The target is a predicted nucleotidyltransferase from Alkalispirochaeta, possibly a single domain of it: MPAFKRSTRHVDIEPAIHYSARMLRARDSHRDSHNTQAMHQKIRDAVTAELATDQRILAIYLLGSAASGRLRADSDIDIAIMTQPGIHISELDRAQIAAALSYRLGRQVDLGMLSSRNLVYANEVLHTGIQLYSRDPGAAALYAANLLGLYLEFNEGRQEILNAYTI

The starting binder is a nanobody, numbered sequentially along its chain: QVQLQESGGGLVQAGGSLRLSCAASGNISSIDVMGWYRQAPGKEREFVAGIGSSRTLYADSVKGRFTISRDNAKNTVYLQMNSLKPEDTAVYYCAAFSAQRRRLYWGQGTQVTVSS

Backbone model:
């Protein structure tokens, strides 16, 4: 009889999602690893100070040039929030969070939200981002798996449409 | 190649309980997580609960009332739904995800109706 498999979550989903990002970072970070690590830690400290007590938040990710170690002086810091499933953070609350982080970091912070309403963004965050904080790493990995599954279903349909238009 | 069959839905009075089952069959050895979604008339499908190898996750609206569990010997996932409310009325779908196959599988759904 077939049976459910995979006794450990960290082997199944979270390591696989982050593997490509880690391999890419390792190659690029060889040149700037100390500056990148210091920048990541500064951002992690700011995020933790402002948001670790917010029960609506399950995990927080760093994206873009800050995540890849290529942040320029005029670049924004891109942060993505994974909420508990079914929780909504209002546009006003998002603006207030972004302002508080921008003040602490001395640089404009752009916030995005991981949800089933924007699966392309969720997939980008999960494959290219760095997790800065998680309230419950196991729960965050489980929810990430659900969002990835939804994305893959969505992308399969989108790919069929794109393939139909390619000559 | 993965089939999911839900059962246990029905009509129940507010405050009542139901237990949903989802039996998985076929090539299920690569399934990493299973869970439940629901869709009420005129609304988008929403996450309800999920279960992986060592962790569970619940939507905020069902925490403390619903419990997800599984029986690996039977390849079955359960959703115990207590203290049911009319807003829990929906078609409940079992879902299974395989990272290896990069695929999400769905059951056919089972109707849950909670009358006031």

The site centers on the target's helical stretch from Gly138 to Glu153, with Pro85 and Ile87 in a neighboring loop. The starting nanobody covers it with CDR2, CDR3 and framework residues, while CDR1 reaches Phe4 near the target's N-terminus. All structures and binding outcomes here are computed predictions, not measurements. Each step modifies the parent, the best design so far.

## Step 1: Histidine in CDR1, leucine in CDR3

What does I28H/F97L do? It is predicted to be neutral, so the parent stays. The binder's Ile28 rests on target Pro2, Ala3 and Phe4, but histidine finds no lasting partner. Phe97 spans target Ile13, Ala145, Leu148, Gly149 and Leu152, while the smaller leucine keeps only Ala145 and Gly149. The pose shifts, and the contacts don't explain why these losses are tolerated.

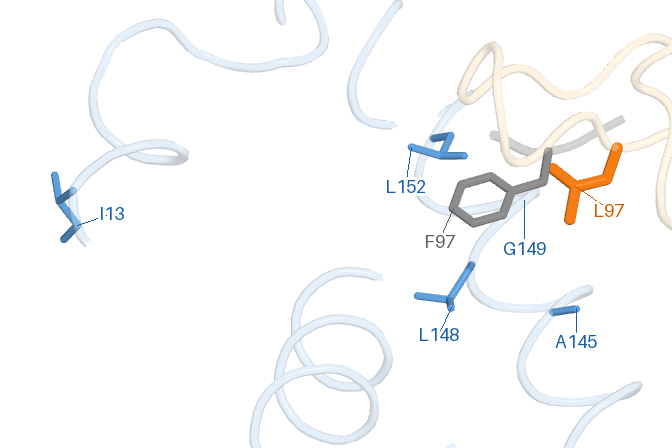
F97L near target Ala145, Gly149 and Leu152, with the old side chain gray, the new one orange and target residues blue. The close-ups each come from a single predicted structure, whose polar contacts are dashed; the discussion ignores those that don't recur across predictions.

## Step 2: Growing two small residues

How does G52V/A99Y fare? Computed binding falls sharply, and the pair is dropped. In the parent, Gly52 of CDR2 grazes target Leu142, and Ala99 of CDR3 grazes target Asp12 and Ile13. The variant has no reliable pose, so crowding by either larger residue is only a guess.

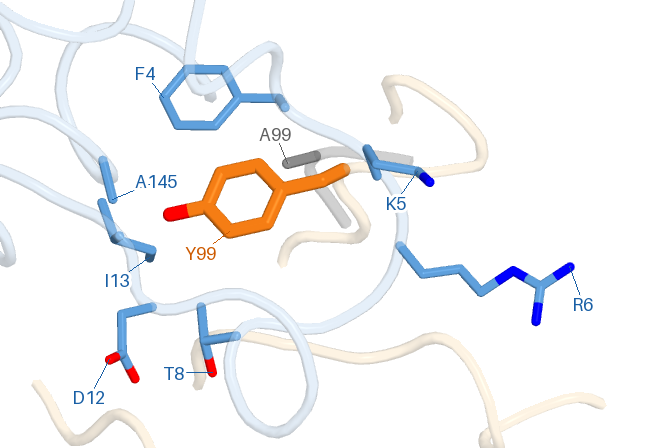
A99Y near target Phe4, Asp12 and Ile13.

## Step 3: Trading aromatic and aliphatic residues

What about L57Y/F97I? The calculation strongly disfavors it, leaving the parent in place. Leu57 in CDR2 sits against target Pro85, Leu142 and Tyr143, a largely nonpolar patch suited to leucine. With tyrosine there and the ring gone from 97, no convincing complex emerges.

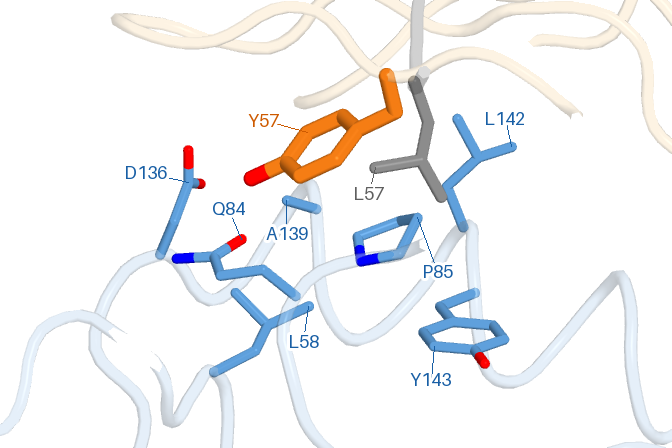
L57Y beside target Pro85, Leu142 and Tyr143.

## Step 4: Methionine at 28, isoleucine at 97

Does I28M/F97I matter? Computed binding holds about level, and the parent is kept. Met28 loses the target's N-terminus, and Ile97 touches target Asn146 and Gly149 in a shifted pose. Since isoleucine is tolerated here, Tyr57 becomes the likelier culprit in step 3.

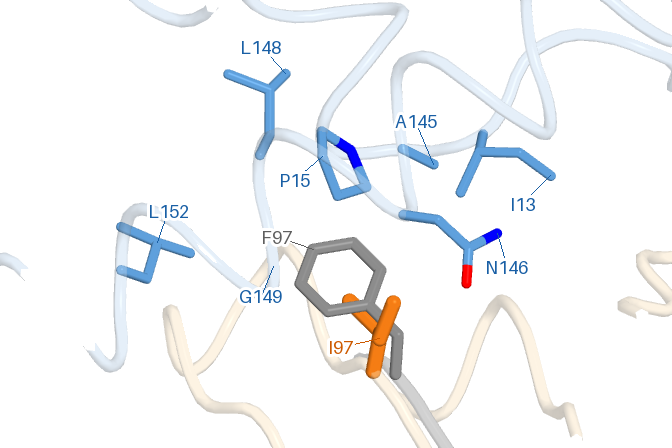
F97I near target Ala145, Asn146 and Gly149.

## Step 5: Two valines

What follows from G50V/R102V? The predicted effect is strongly negative, and neither replacement is kept. The parent's Gly50 in CDR2 lies just within reach of target Leu142, and Arg102 in CDR3 leans on target Leu152. Valine might crowd the first spot or fall short at the second, but the pose is too uncertain to tell.

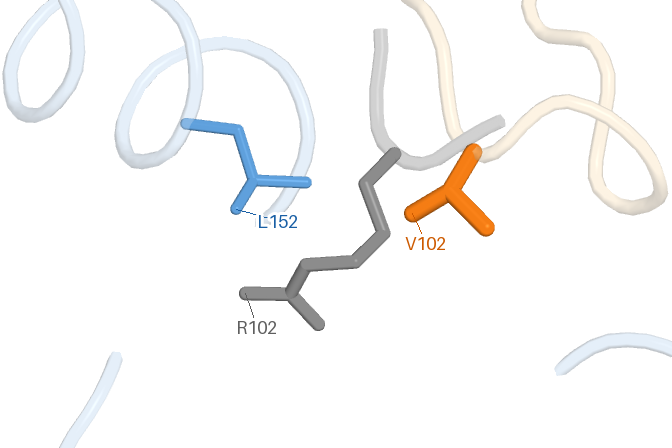
R102V near target Leu152, with the variant overlaid on the parent's pose.

## Step 6: Nonpolar changes in CDR3

How does A99L/L104M compare? It is predicted to bind more tightly and becomes the parent. Position 99 trades a glancing contact with target Asp12 and Ile13 for one with Leu148. Met104 covers target Gly149 and Leu150, as leucine did, and framework Arg45 gains a salt bridge to target Glu153. Flexible methionine may let the surfaces settle together, though neither replacement is tested alone.

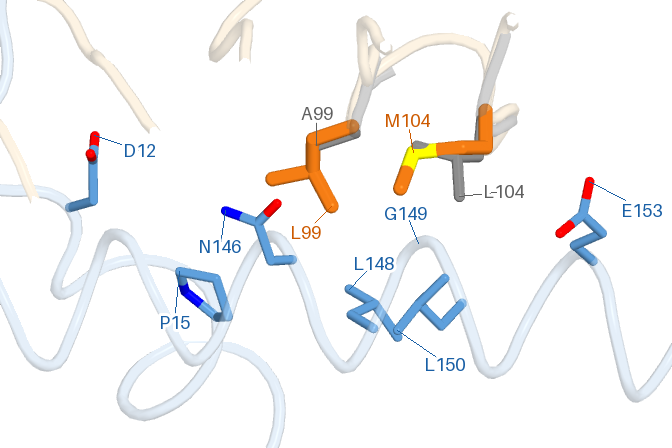
L104M and A99L near target Leu148, Gly149, Leu150 and Glu153.

## Step 7: From charges to amides

What is the effect of D32N/R103N? Computed binding drops steeply, so the parent stands. Its Asp32 in CDR1 forms a salt bridge with target Lys5, and Arg103 in CDR3 forms another with target Glu156. Uncharged asparagine can sustain neither, a plausible reason why the variant lacks a dependable pose.

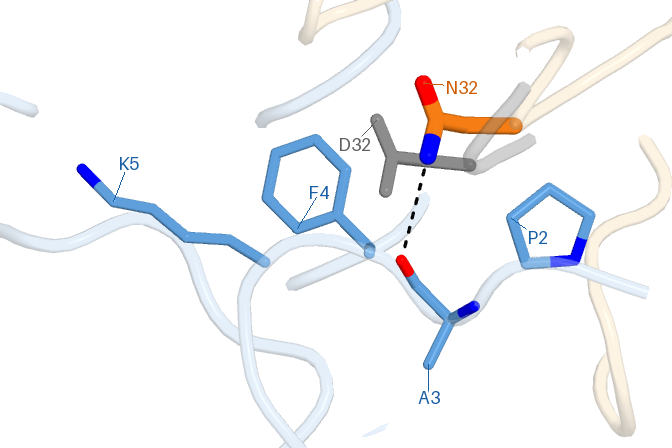
D32N beside target Phe4 and Lys5.

## Step 8: Tyrosine at 57, arginine at 97

Where does L57Y/F97R lead? It is predicted to be highly deleterious and is discarded. The nanobody docks differently, with Tyr57 on target Ala100 and Arg97 on target Ser102 and Tyr103. A charge probably suits the nonpolar surface under Phe97 poorly, but Tyr57 is already suspect.

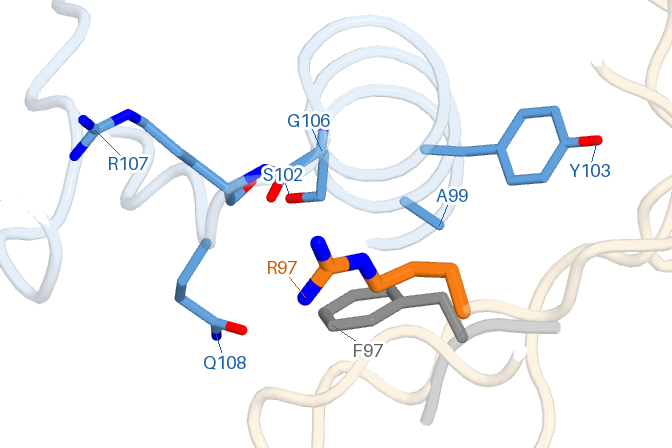
F97R near target Ser102 and Tyr103, with the parent overlaid on the new pose.

## Step 9: An aspartate and an isomer

What happens with V33D/L57I? Predicted binding is far weaker, and the parent remains. Val33 in CDR1 and Leu57 both contact target Leu142. Aspartate would put a charge against that greasy side chain, and isoleucine branches closer to the backbone than leucine. Without a trustworthy pose, either could be responsible.

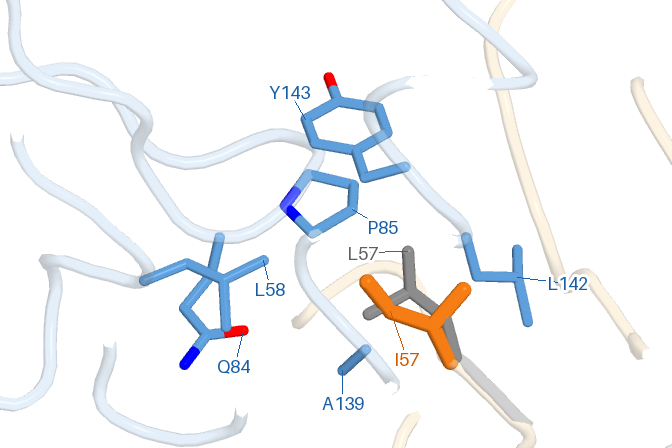
L57I near target Pro85, Leu142 and Tyr143, overlaid on the parent's pose.

## Step 10: Larger rings

How does the calculation treat Y58W/L99F? Computed binding goes down, and the pair is set aside. Trp58 in CDR2 only brushes target Pro85, as tyrosine did. Phe99 presses on target Ala145 and Leu148, more contact than leucine made, so the contacts don't account for the decline.

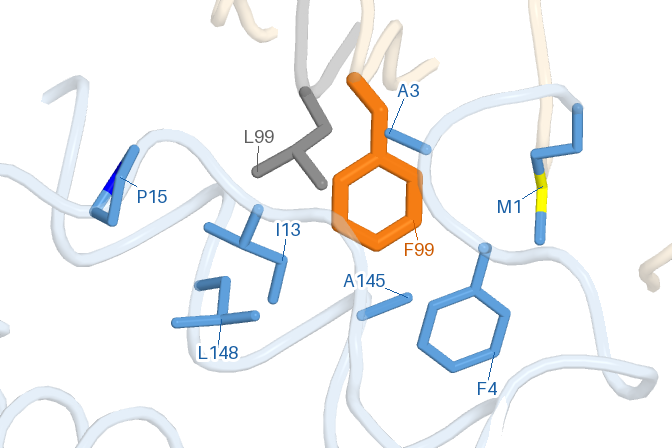
L99F beside target Ala145 and Leu148.

## Step 11: Leucine at 30, tyrosine at 57

What does S30L/L57Y bring? The predicted effect is heavily negative, with no credible pose, and the parent is unchanged. Ser30 in CDR1 scarcely meets target Lys5, whereas Leu57 is well seated. Tyr57 has now accompanied large predicted losses with three different partners, suggesting that its ring fits poorly among target Pro85, Leu142 and Tyr143.

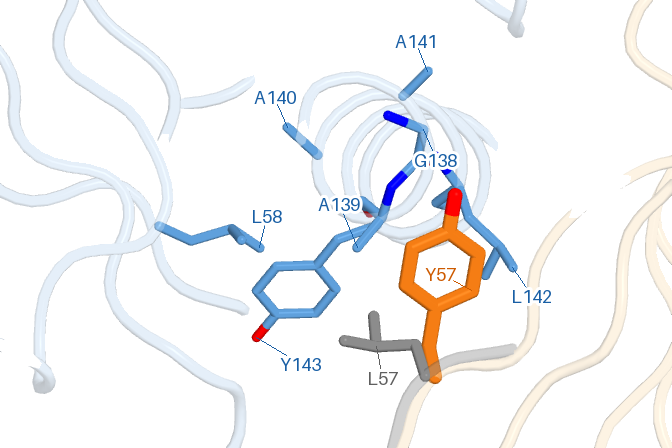
L57Y near target Leu142 and Tyr143, overlaid on the parent's pose.

## Step 12: Aromatics at 34 and 50

What comes of M34F/G50Y? It is strongly disfavored by the calculation and goes no further. The parent's Met34 in CDR1 contacts target Phe4, and Gly50 skims target Leu142. No pose is well defined. Both valine and tyrosine at 50 accompany steep predicted losses, so room there may be scarce.

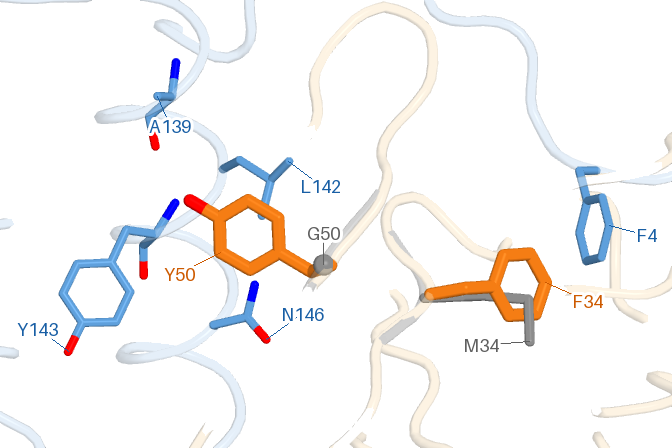
G50Y and M34F near target Phe4, Leu142 and Asn146, overlaid on the parent's pose.

## Step 13: Replacing two arginines

What does R55S/R103K change? Computed binding goes up, making this the new parent. Ser55 in CDR2 keeps arginine's contact with target Gly138 but gives up its salt bridge to Asp136. Lys103 loses the bridge to target Glu156, while Leu99 gains contact with target Asp12. The contacts don't clearly explain the gain. They do suggest both bridges are dispensable, shifting suspicion in step 7 toward D32N or the loss of positive charge at 103.

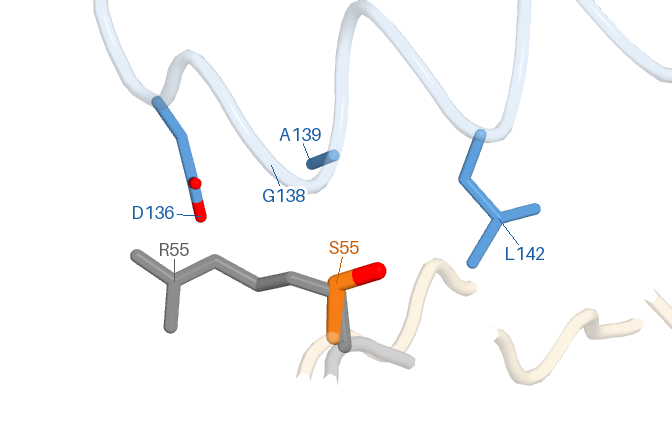
R55S near target Asp136 and Gly138.

## Step 14: Valines in CDR1

Does I28V/M34V make a difference? The predicted effect is negligible, so the parent is retained. By now neither Ile28 nor Met34 holds the target steadily. Val28 reaches target Ala3, Val34 reaches Phe4, and framework Glu44 gains a salt bridge to target Arg117. As in steps 1 and 4, contact with the N-terminus seems to count for little.

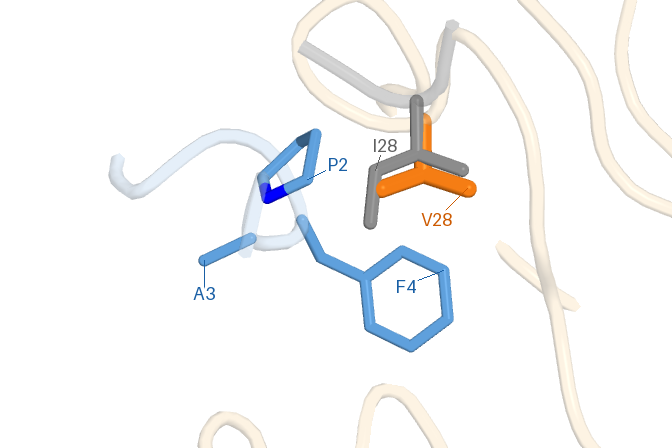
I28V beside target Pro2, Ala3 and Phe4.

## Step 15: Glutamine at 58, tyrosine at 97

How does Y58Q/F97Y turn out? It is predicted to bind much more weakly and is not adopted. Gln58 still grazes target Pro85, and Tyr97 keeps phenylalanine's partners, Ala145, Leu148, Gly149 and Leu152. The binder's Val33 loses target Ala145. A hydroxyl on this nonpolar surface may be costly, though the loss of Tyr58 could also contribute.

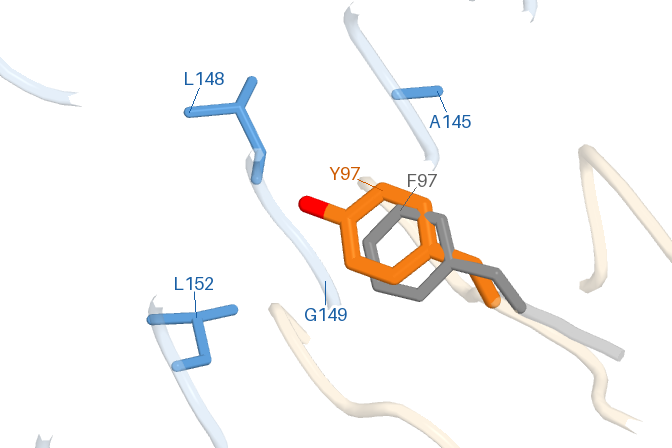
F97Y against target Ala145, Leu148, Gly149 and Leu152.

## What this target wants

The best design is the parent from step 13, carrying R55S/A99L/R103K/L104M: QVQLQESGGGLVQAGGSLRLSCAASGNISSIDVMGWYRQAPGKEREFVAGIGSSSTLYADSVKGRFTISRDNAKNTVYLQMNSLKPEDTAVYYCAAFSLQRRKMYWGQGTQVTVSS

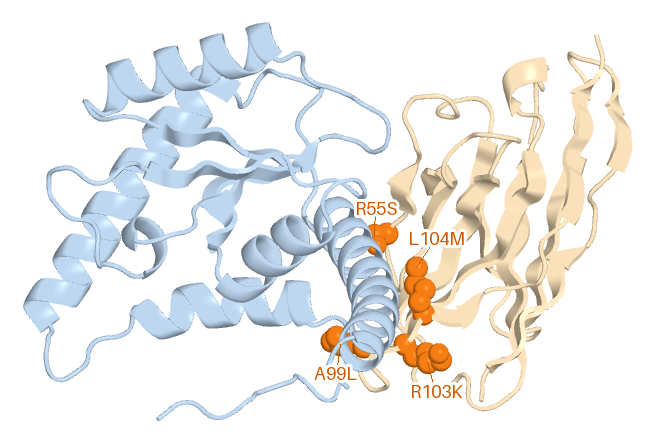
The final complex, with the target pale blue, the binder pale orange and side chains that differ from the start as orange spheres.

Its confidently modelled interface relies partly on framework residues that no step replaces. Tyr37 hydrogen-bonds to target Asn146, and Trp106 to target Glu153, with both resting on Leu150. Phe47 and the backbone of Asp60 engage target Pro85.

In the loops, the predictions favor nonpolar side chains of the proper size: leucine at 57 against target Pro85, Leu142 and Tyr143, valine at 33 against Ala145, and phenylalanine at 97 along the helix, where leucine and isoleucine also appear tolerated. They favor Leu99 together with Met104, and Ser55 together with Lys103, while position 28 is permissive.

The calculations argue most consistently against tyrosine at 57. They also caution against enlarging Gly50 or Gly52, aromatics at 99, polar groups at 33 or 97, and replacing Asp32, Tyr58 or Arg102, although each of these warnings rests on paired replacements.